User: My target is bacterial ribosome-binding factor A: MSSHRVERIRELLKREIGSVIRREFPVEELGLVSVNDVEVSGDLRHATVYVSILGTAEQQKQSVRRLQEQRWRIQDLVARSVVLKYMPVLRFVVDDSIARGTRVIQILEELERGQETPRTELNP

The starting nanobody is: QLQLVESGGGLVQAGGSLRLSCTASGSADSMGWFRQGPGKEREFVAVIVISNGVTYYVDSVKGRFTISRDNAKNTLYLQMNSLKSEDTAVYYCAADYWDSPDYMYWGKGTRVTVSS

Predicted structure:
Amino acid sequence: MSSHRVERIRELLKREIGSVIRREFPVEELGLVSVNDVEVSGDLRHATVYVSILGTAEQQKQSVRRLQEQRWRIQDLVARSVVLKYMPVLRFVVDDSIARGTRVIQILEELERGQETPRTELNP
Amino acid sequence: QLQLVESGGGLVQAGGSLRLSCTASGSADSMGWFRQGPGKEREFVAVIVISNGVTYYVDSVKGRFTISRDNAKNTLYLQMNSLKSEDTAVYYCAADYWDSPDYMYWGKGTRVTVSS
């Protein structure tokens, strides 16, 4: 499987799953849900959806559980909006990389607060 | 290894009813039904969450099909009423575990034919 095709499938699923969740689950029910990444198995039969929800660790855990309860519904709705030979079976997990991302933002904010010179472009 | 055995398929006239059964060798977190019609991809039909009984149905069967479970017998049912020719398919029982969803487990299928 070429990495180019797998990357396109990942991006398609990430976009469509995010759209379905946003449409079907009001912020009042789940909080603000972000689909951060989708891992697709080598046989394209399974996909792990990494999500974050703005809130406490307990609120995130509860919202992911609610997504899991609705997994088959979400999968059905996504399958209607994509053209894939097989729609992978979805599962939802909390993306712990949010904690790392938050720390990076905090570090950048501390640097900006302590530096009043024009910004330089950061390398990735 | 979770094993699923379907039964109850057959030939039925349009407007008729049929009840499918699926016996599971153990428990799962969700159980439900998919179907594959002639020349079509396998599609979702209905699911029940075992712990709390929450159900969801695809729109085309809502109001006509009822999913239920007998926890004592580890048996899943699909009551199909007001059957249409479009319901003709091989019906597959399915199950999964939320904590270790490496696989969705499938039965062998039971054929339902709806004649006009």
């Amino acid at each position: 499987m070429s990495s180019h095709r797998v990357e396109r499938i990942r991006e398609l699923l990430k976009r469509e799953i995010g759209s379905v969740i946003r449409r079907e689950f009001p912020v009042e029910e789940l909080g603000l849900v972000s689909v951060n990444d989708v891992e697709v198995s080598g046989d394209l039969r399974h996909a792990t959806v990494y999500v974050s929800i703005l809130g406490t660790a307990e609120q995130q855990k509860q919202s992911v559980r609610r997504l899991q309860e609705q997994r088959w519904r979400i999968q059905d709705l996504v399958a209607r909006s994509v053209v894939l030979k097989y729609m992978p079976v979805l599962r939802f997990v909390v993306d712990d990389s949010i904690a790392r991302g938050t720390r990076v933002i905090q570090i950048l904010e501390e640097l900006e607060r302590g530096q009043e010179t024009p910004r330089t472009e950061l390398n990735p | 290894q979770l094993q699923l055995v379907e039964s109850g398929g057959g030939l039925v006239q349009a407007g008729g009813s049929l009840r499918l059964s699926c016996t599971a060798s153990g428990s799962a977190d969700s159980m439900g039904w998919f179907r594959q019609g002639p020349g079509k991809e396998r599609e979702f039909v209905a699911v029940i969450v075992i712990s709390n009984g929450v159900t969801y149905y695809v729109d085309s069967v809502k109001g006509r099909f009822t999913i239920s479970r007998d926890n004592a017998k580890n048996t899943l049912y699909l009551q199909m009423n007001s059957l249409k020719s479009e319901d003709t398919a091989v019906y597959y029982c399915a199950a999964d575990y939320w904590d270790s969803p490496d696989y969705m487990y499938w039965g062998k299928g039971t054929r339902v034919t709806v004649s006009s």

How does it sit on the target?

Reply: It has no reliably predicted placement. All structures and binding outcomes here are computed, not measured. Residues are numbered sequentially along each chain, without an antibody numbering scheme, and the starting design is the running best until a variant beats it.

User: What does G32Y do to the nanobody?

Reply: With the start unplaced, G32 has no contacts to assign. The modelled interaction gets weaker with tyrosine, so the change is dropped. This variant also lacks a settled position, leaving no contacts to explain the result.

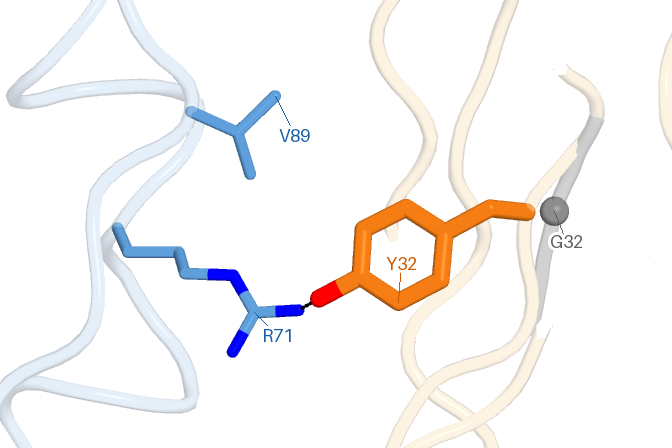
G32Y near target R71 and V89, with the old binder laid onto the new pose, the old side chain gray, the new one orange and target residues blue. Throughout, dashed lines are the polar contacts of just the one model drawn; a bond that most other predictions lack is treated as absent in the text.

User: What about S51D/P101Y?

Reply: Neither S51 nor P101 has a defined partner beforehand. The pair strengthens the modelled interaction and becomes the running best. The binder now takes a definite position, in which D51 makes no consistent contact and Y101 only grazes target R91. Such sparse contacts don't explain the gain, and neither change can be credited alone.

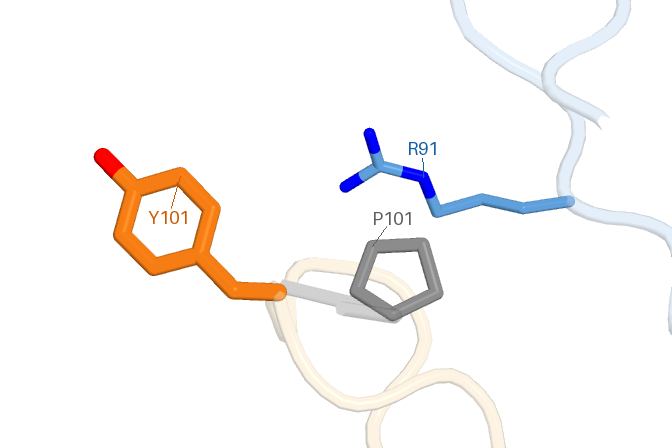
P101Y beside target R91, with the old binder laid onto the new pose.

User: From there, how does A94W/M104N fare?

Reply: Binder A94 and M104 both rest against target W72, and M104 also meets target V89. The modelled interaction becomes much weaker, and the variant loses its defined placement. Tryptophan may crowd a tight space, or asparagine may be too polar for this patch, but the two effects can't be separated.

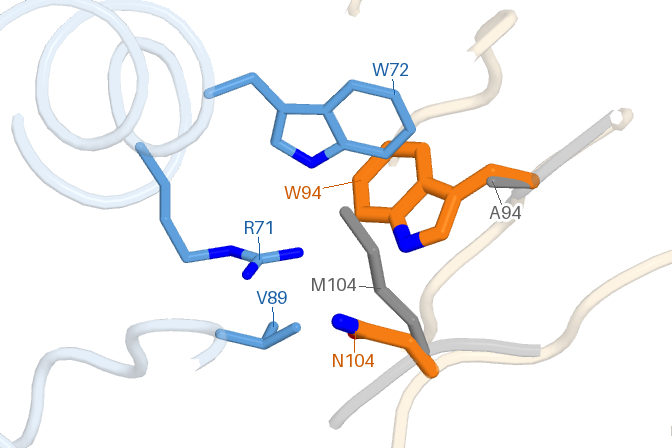
A94W/M104N with target R71, W72 and V89, the variant laid onto the earlier design's pose.

User: And M104E by itself?

Reply: This replaces the methionine lying against target W72 and V89 while keeping binder A94. The result is a far weaker modelled interaction, with no dependable pose. The indole and valine probably favor a nonpolar neighbor, since burying a carboxylate beside them would cost it its surrounding water.

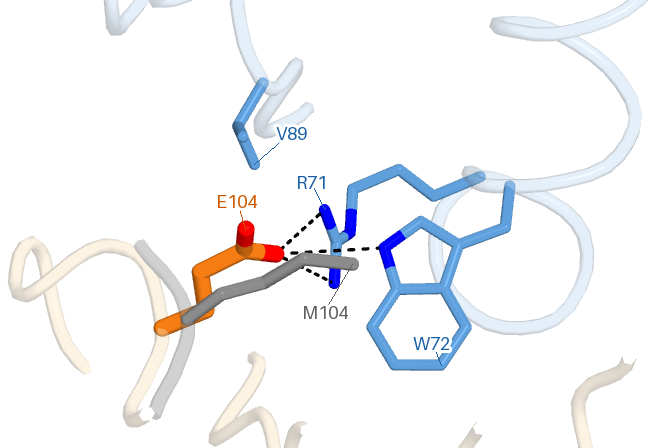
M104E with target R71, W72 and V89.

User: What happens with A95M?

Reply: Binder A95 has no regular contact with the target. Methionine weakens the modelled interaction, though it makes no lasting contact either. Elsewhere, binder Y101 picks up target T48, while binder Y56, D96 and Y103 lose packing against target D76, R71 and R91, respectively. The larger side chain may act indirectly, nudging the binding surface out of shape.

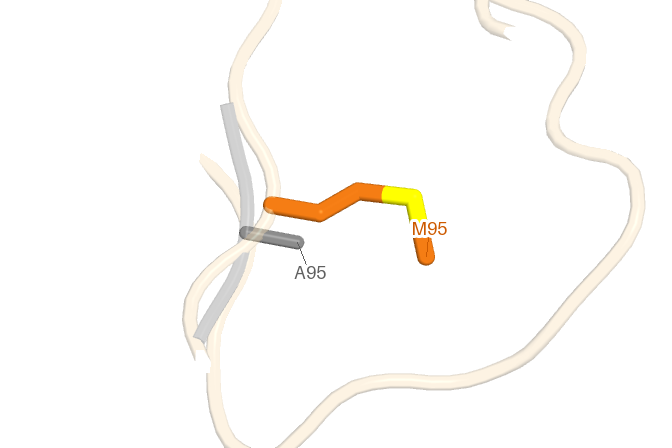
A95M, with no target residue near enough to be drawn.

User: How about Y56Q?

Reply: Binder Y56 lies against target R73 and D76 and hydrogen-bonds to that aspartate. With glutamine, the modelled interaction weakens sharply and the binder can't be placed reliably. Glutamine can still form hydrogen bonds, so the ring's broad surface or its reach is probably what is missed.

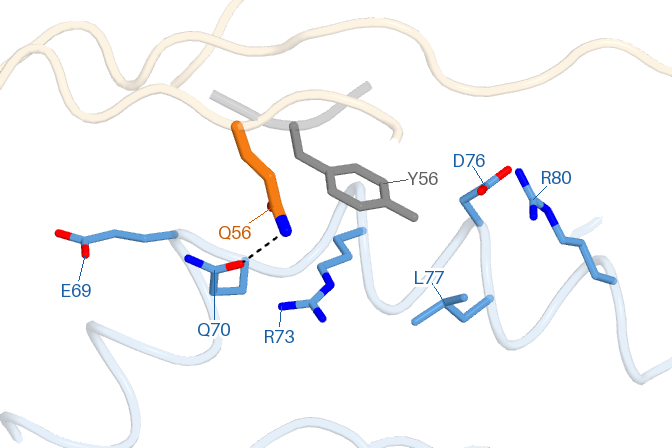
Y56Q among target E69, Q70, R73, D76, L77 and R80.

User: What does A94I give?

Reply: The methyl group of binder A94 touches target W72. Isoleucine makes the modelled interaction much weaker, and no clear pose remains. Both side chains are nonpolar, which points to size or branching near the backbone as the likely problem.

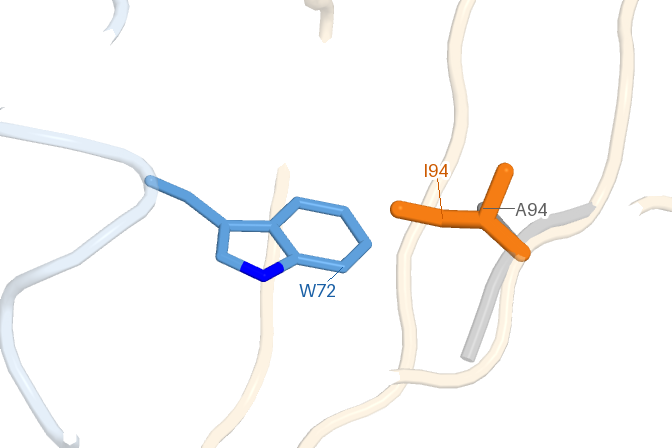
A94I beside target W72, with the variant laid onto the earlier design's pose.

User: And A94L?

Reply: The same alanine contact with target W72 is at stake. Again the modelled interaction is far weaker, and the placement becomes uncertain. Leucine branches farther from the backbone than isoleucine, so bulk is the likelier shared cause. Alanine seems to leave room for the target's ring, a reading that also fits the variant containing A94W.

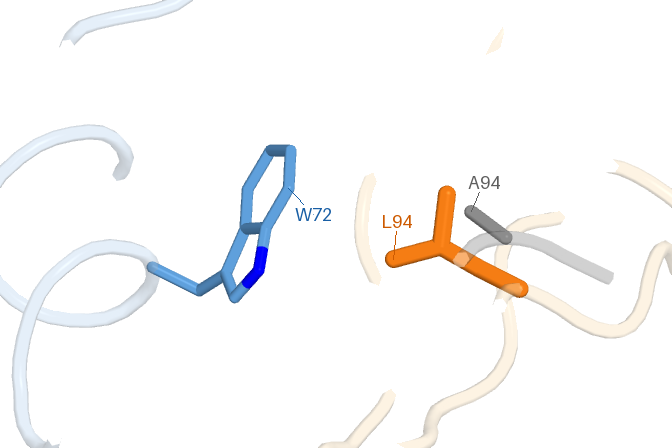
A94L beside target W72.

User: What comes of S30A/M104E?

Reply: Binder S30 just brushes target W72, while M104 sits against target W72 and V89. Together the changes greatly weaken the modelled interaction, leaving no trustworthy pose. M104E did that alone, so it could account for the loss. S30A fails to rescue it, but its own effect is unknown.

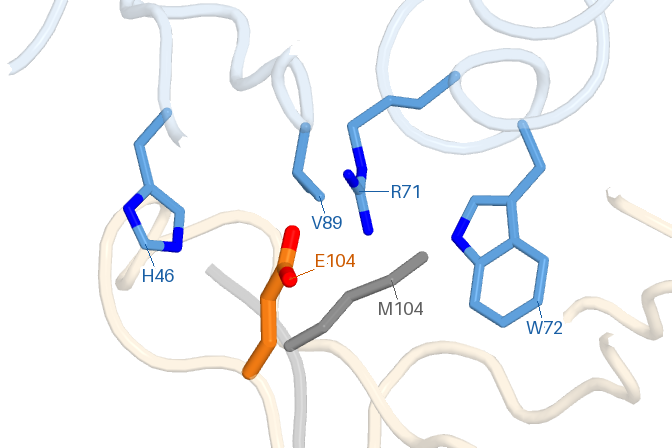
M104E with target H46, R71, W72 and V89, the variant laid onto the earlier design's pose.

User: How does V49N/Y103L compare with the running best?

Reply: Binder V49 leans on target E69. Binder Y103 covers target H46, A47, V89 and R91 and hydrogen-bonds to target T48. The modelled interaction gets weaker. N49 hardly reaches E69, L103 keeps only H46, and binder S100 loses a backbone hydrogen bond to target R91. Leucine lacks tyrosine's flat ring and hydroxyl, which plausibly matters, though V49N may contribute too.

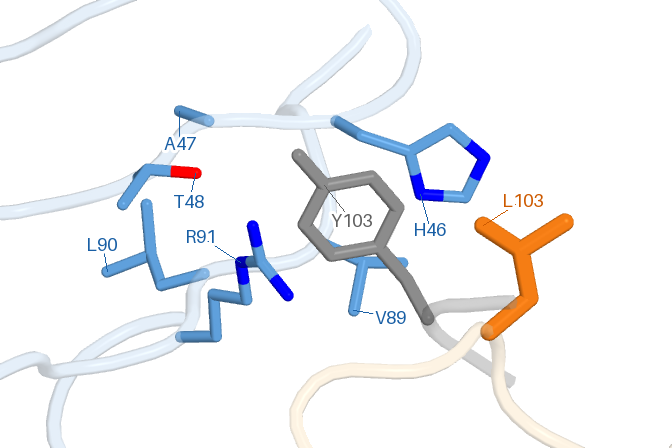
Y103L with target H46, A47, T48, V89, L90 and R91.

User: What about V47W/W98L?

Reply: Binder V47 contacts target W72, and binder W98 spreads over R65, Q68 and E69 on a target helix. This variant has a much weaker modelled interaction and no settled position. Tryptophan at 47 could crowd W72, and leucine at 98 could cover too little of the helix. Either or both may be responsible.

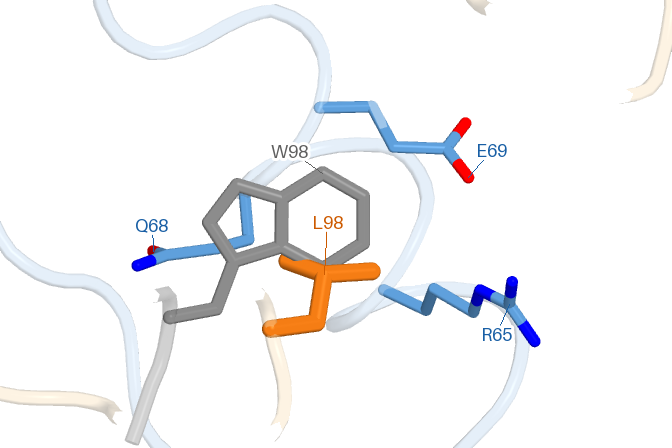
W98L with target R65, Q68 and E69.

User: What does V54N do?

Reply: Binder V54 makes only glancing contact with target Q70. The modelled interaction gets stronger, making S51D/V54N/P101Y the running best. N54 hydrogen-bonds to target E69, and the pose shifts. Binder E43 gains a salt bridge with target R80, and binder F44 settles against target R73. Binder Y56 gives up target R73 and D76 for a hydrogen bond to E69. An amide can donate a hydrogen bond to glutamate where valine cannot, which probably favors this arrangement.

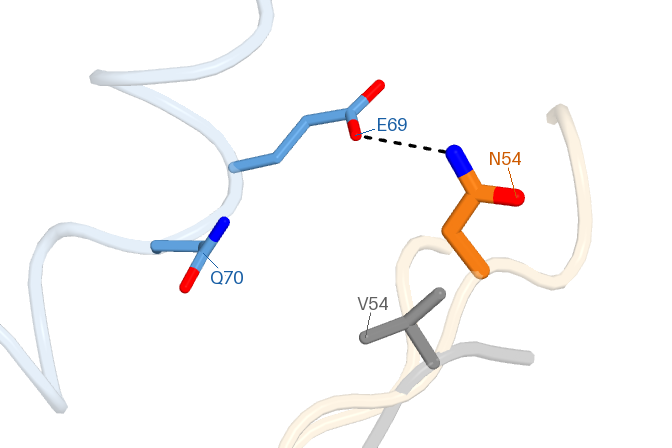
V54N with target E69 and Q70.

User: On that design, what happens with D96M?

Reply: Binder D96 forms a salt bridge with target R71, and both touches and hydrogen-bonds to target W72. Methionine leaves the modelled interaction far weaker and the pose unresolved. It offers neither the charge nor a good hydrogen-bond acceptor, and extra nonpolar surface apparently can't compensate.

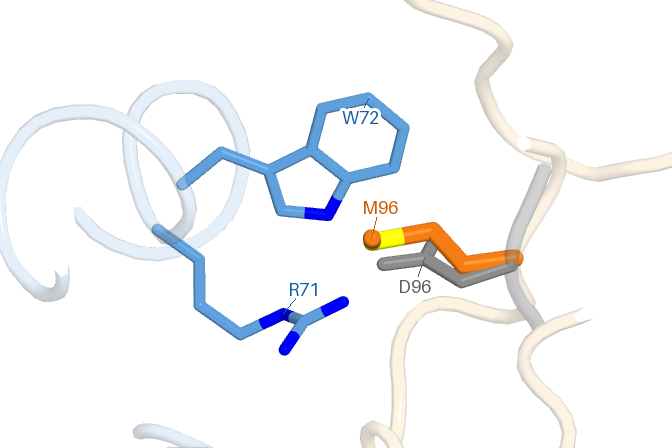
D96M with target R71 and W72, the variant laid onto the earlier design's pose.

User: And S30W/D96E?

Reply: Binder S30 skims target W72, while D96 engages both that ring and target R71. The modelled interaction weakens greatly, with no reliable placement. Glutamate keeps the charge but may carry it too far out, and tryptophan at 30 may intrude on W72. This variant can't distinguish the two.

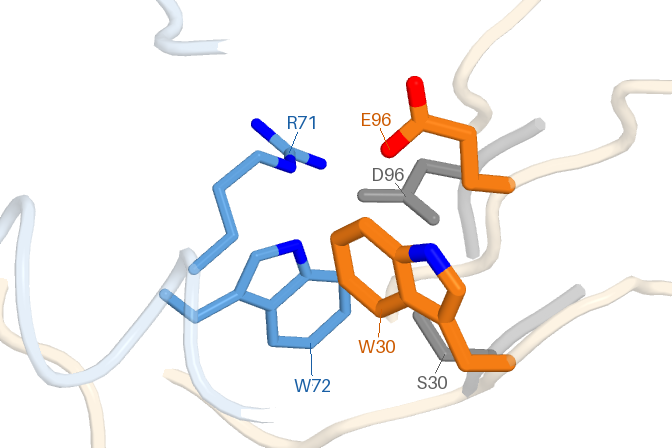
S30W/D96E with target R71 and W72, the variant laid onto the earlier design's pose.

User: How does D96N turn out?

Reply: It swaps the carboxylate that meets target R71 and W72 for a neutral amide of similar size. The modelled interaction is much weaker, and the binder has no clear position. With shape nearly preserved, the negative charge looks important. Across the changes at 96, a short acidic side chain seems the best fit, although the evidence on length is less direct.

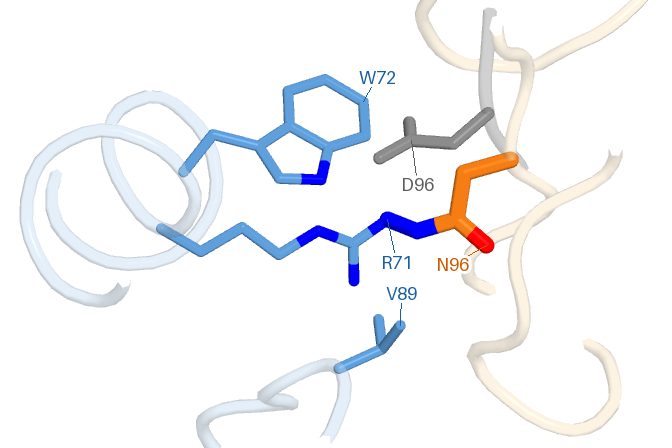
D96N with target R71, W72 and V89.

User: What about Y101P, which restores the original residue?

Reply: Binder Y101 now lies against target H46, T48 and R91, with hydrogen bonds to T48 and R91 and a backbone hydrogen bond to H46. Proline makes the modelled interaction stronger, and this variant becomes the running best. P101 rests on target V89, and binder S30 closes in on target W72. Binder D59 gains a salt bridge with target R73, though it also nears the like-charged target E24. Proline may stiffen the loop in a shape that seats the whole binder better, outweighing tyrosine's local contacts.

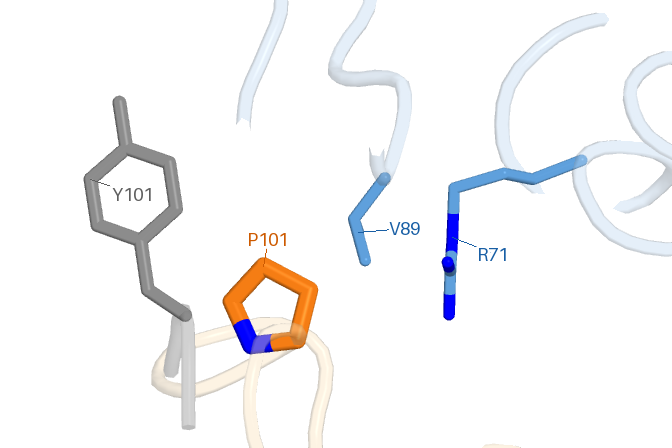
Y101P with target R71 and V89, the old binder laid onto the new pose.

User: Which design is best overall?

Reply: It is the starting nanobody with S51D/V54N: QLQLVESGGGLVQAGGSLRLSCTASGSADSMGWFRQGPGKEREFVAVIVIDNGNTYYVDSVKGRFTISRDNAKNTLYLQMNSLKSEDTAVYYCAADYWDSPDYMYWGKGTRVTVSS

Its modelled interaction is far stronger than the start's, and its interface is confidently predicted. Binder D51, initially without a steady partner, now forms a salt bridge with target R65.

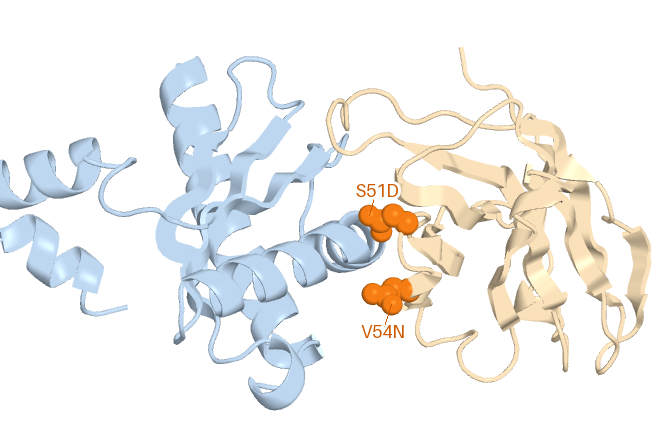
The final complex, with the target pale blue, the binder pale orange and side chains that differ from the start as orange spheres.

User: What does this target want from a binder?

Reply: The predictions favor a close-fitting, largely nonpolar pocket around target W72, lined by binder S30, F34, F44, V47, A94 and M104. Position 94 does best small and 104 nonpolar, with aspartate at 96 linking target R71 and W72.

Along the target's helical surface, they favor aromatic side chains at binder 56 and probably 98, plus hydrogen-bond donors around target E69, supplied by binder N52, N54 and Y56. Acidic binder residues E43, D51 and D59 pair with target R80, R65 and R73, respectively, though none was tested alone. With N54 present, proline is preferred to tyrosine at binder 101.

On the binder, the predictions argue against bulk at 94, tyrosine at 32, methionine at 95, glutamate at 104, and losing either the ring at 56 or the charge at 96.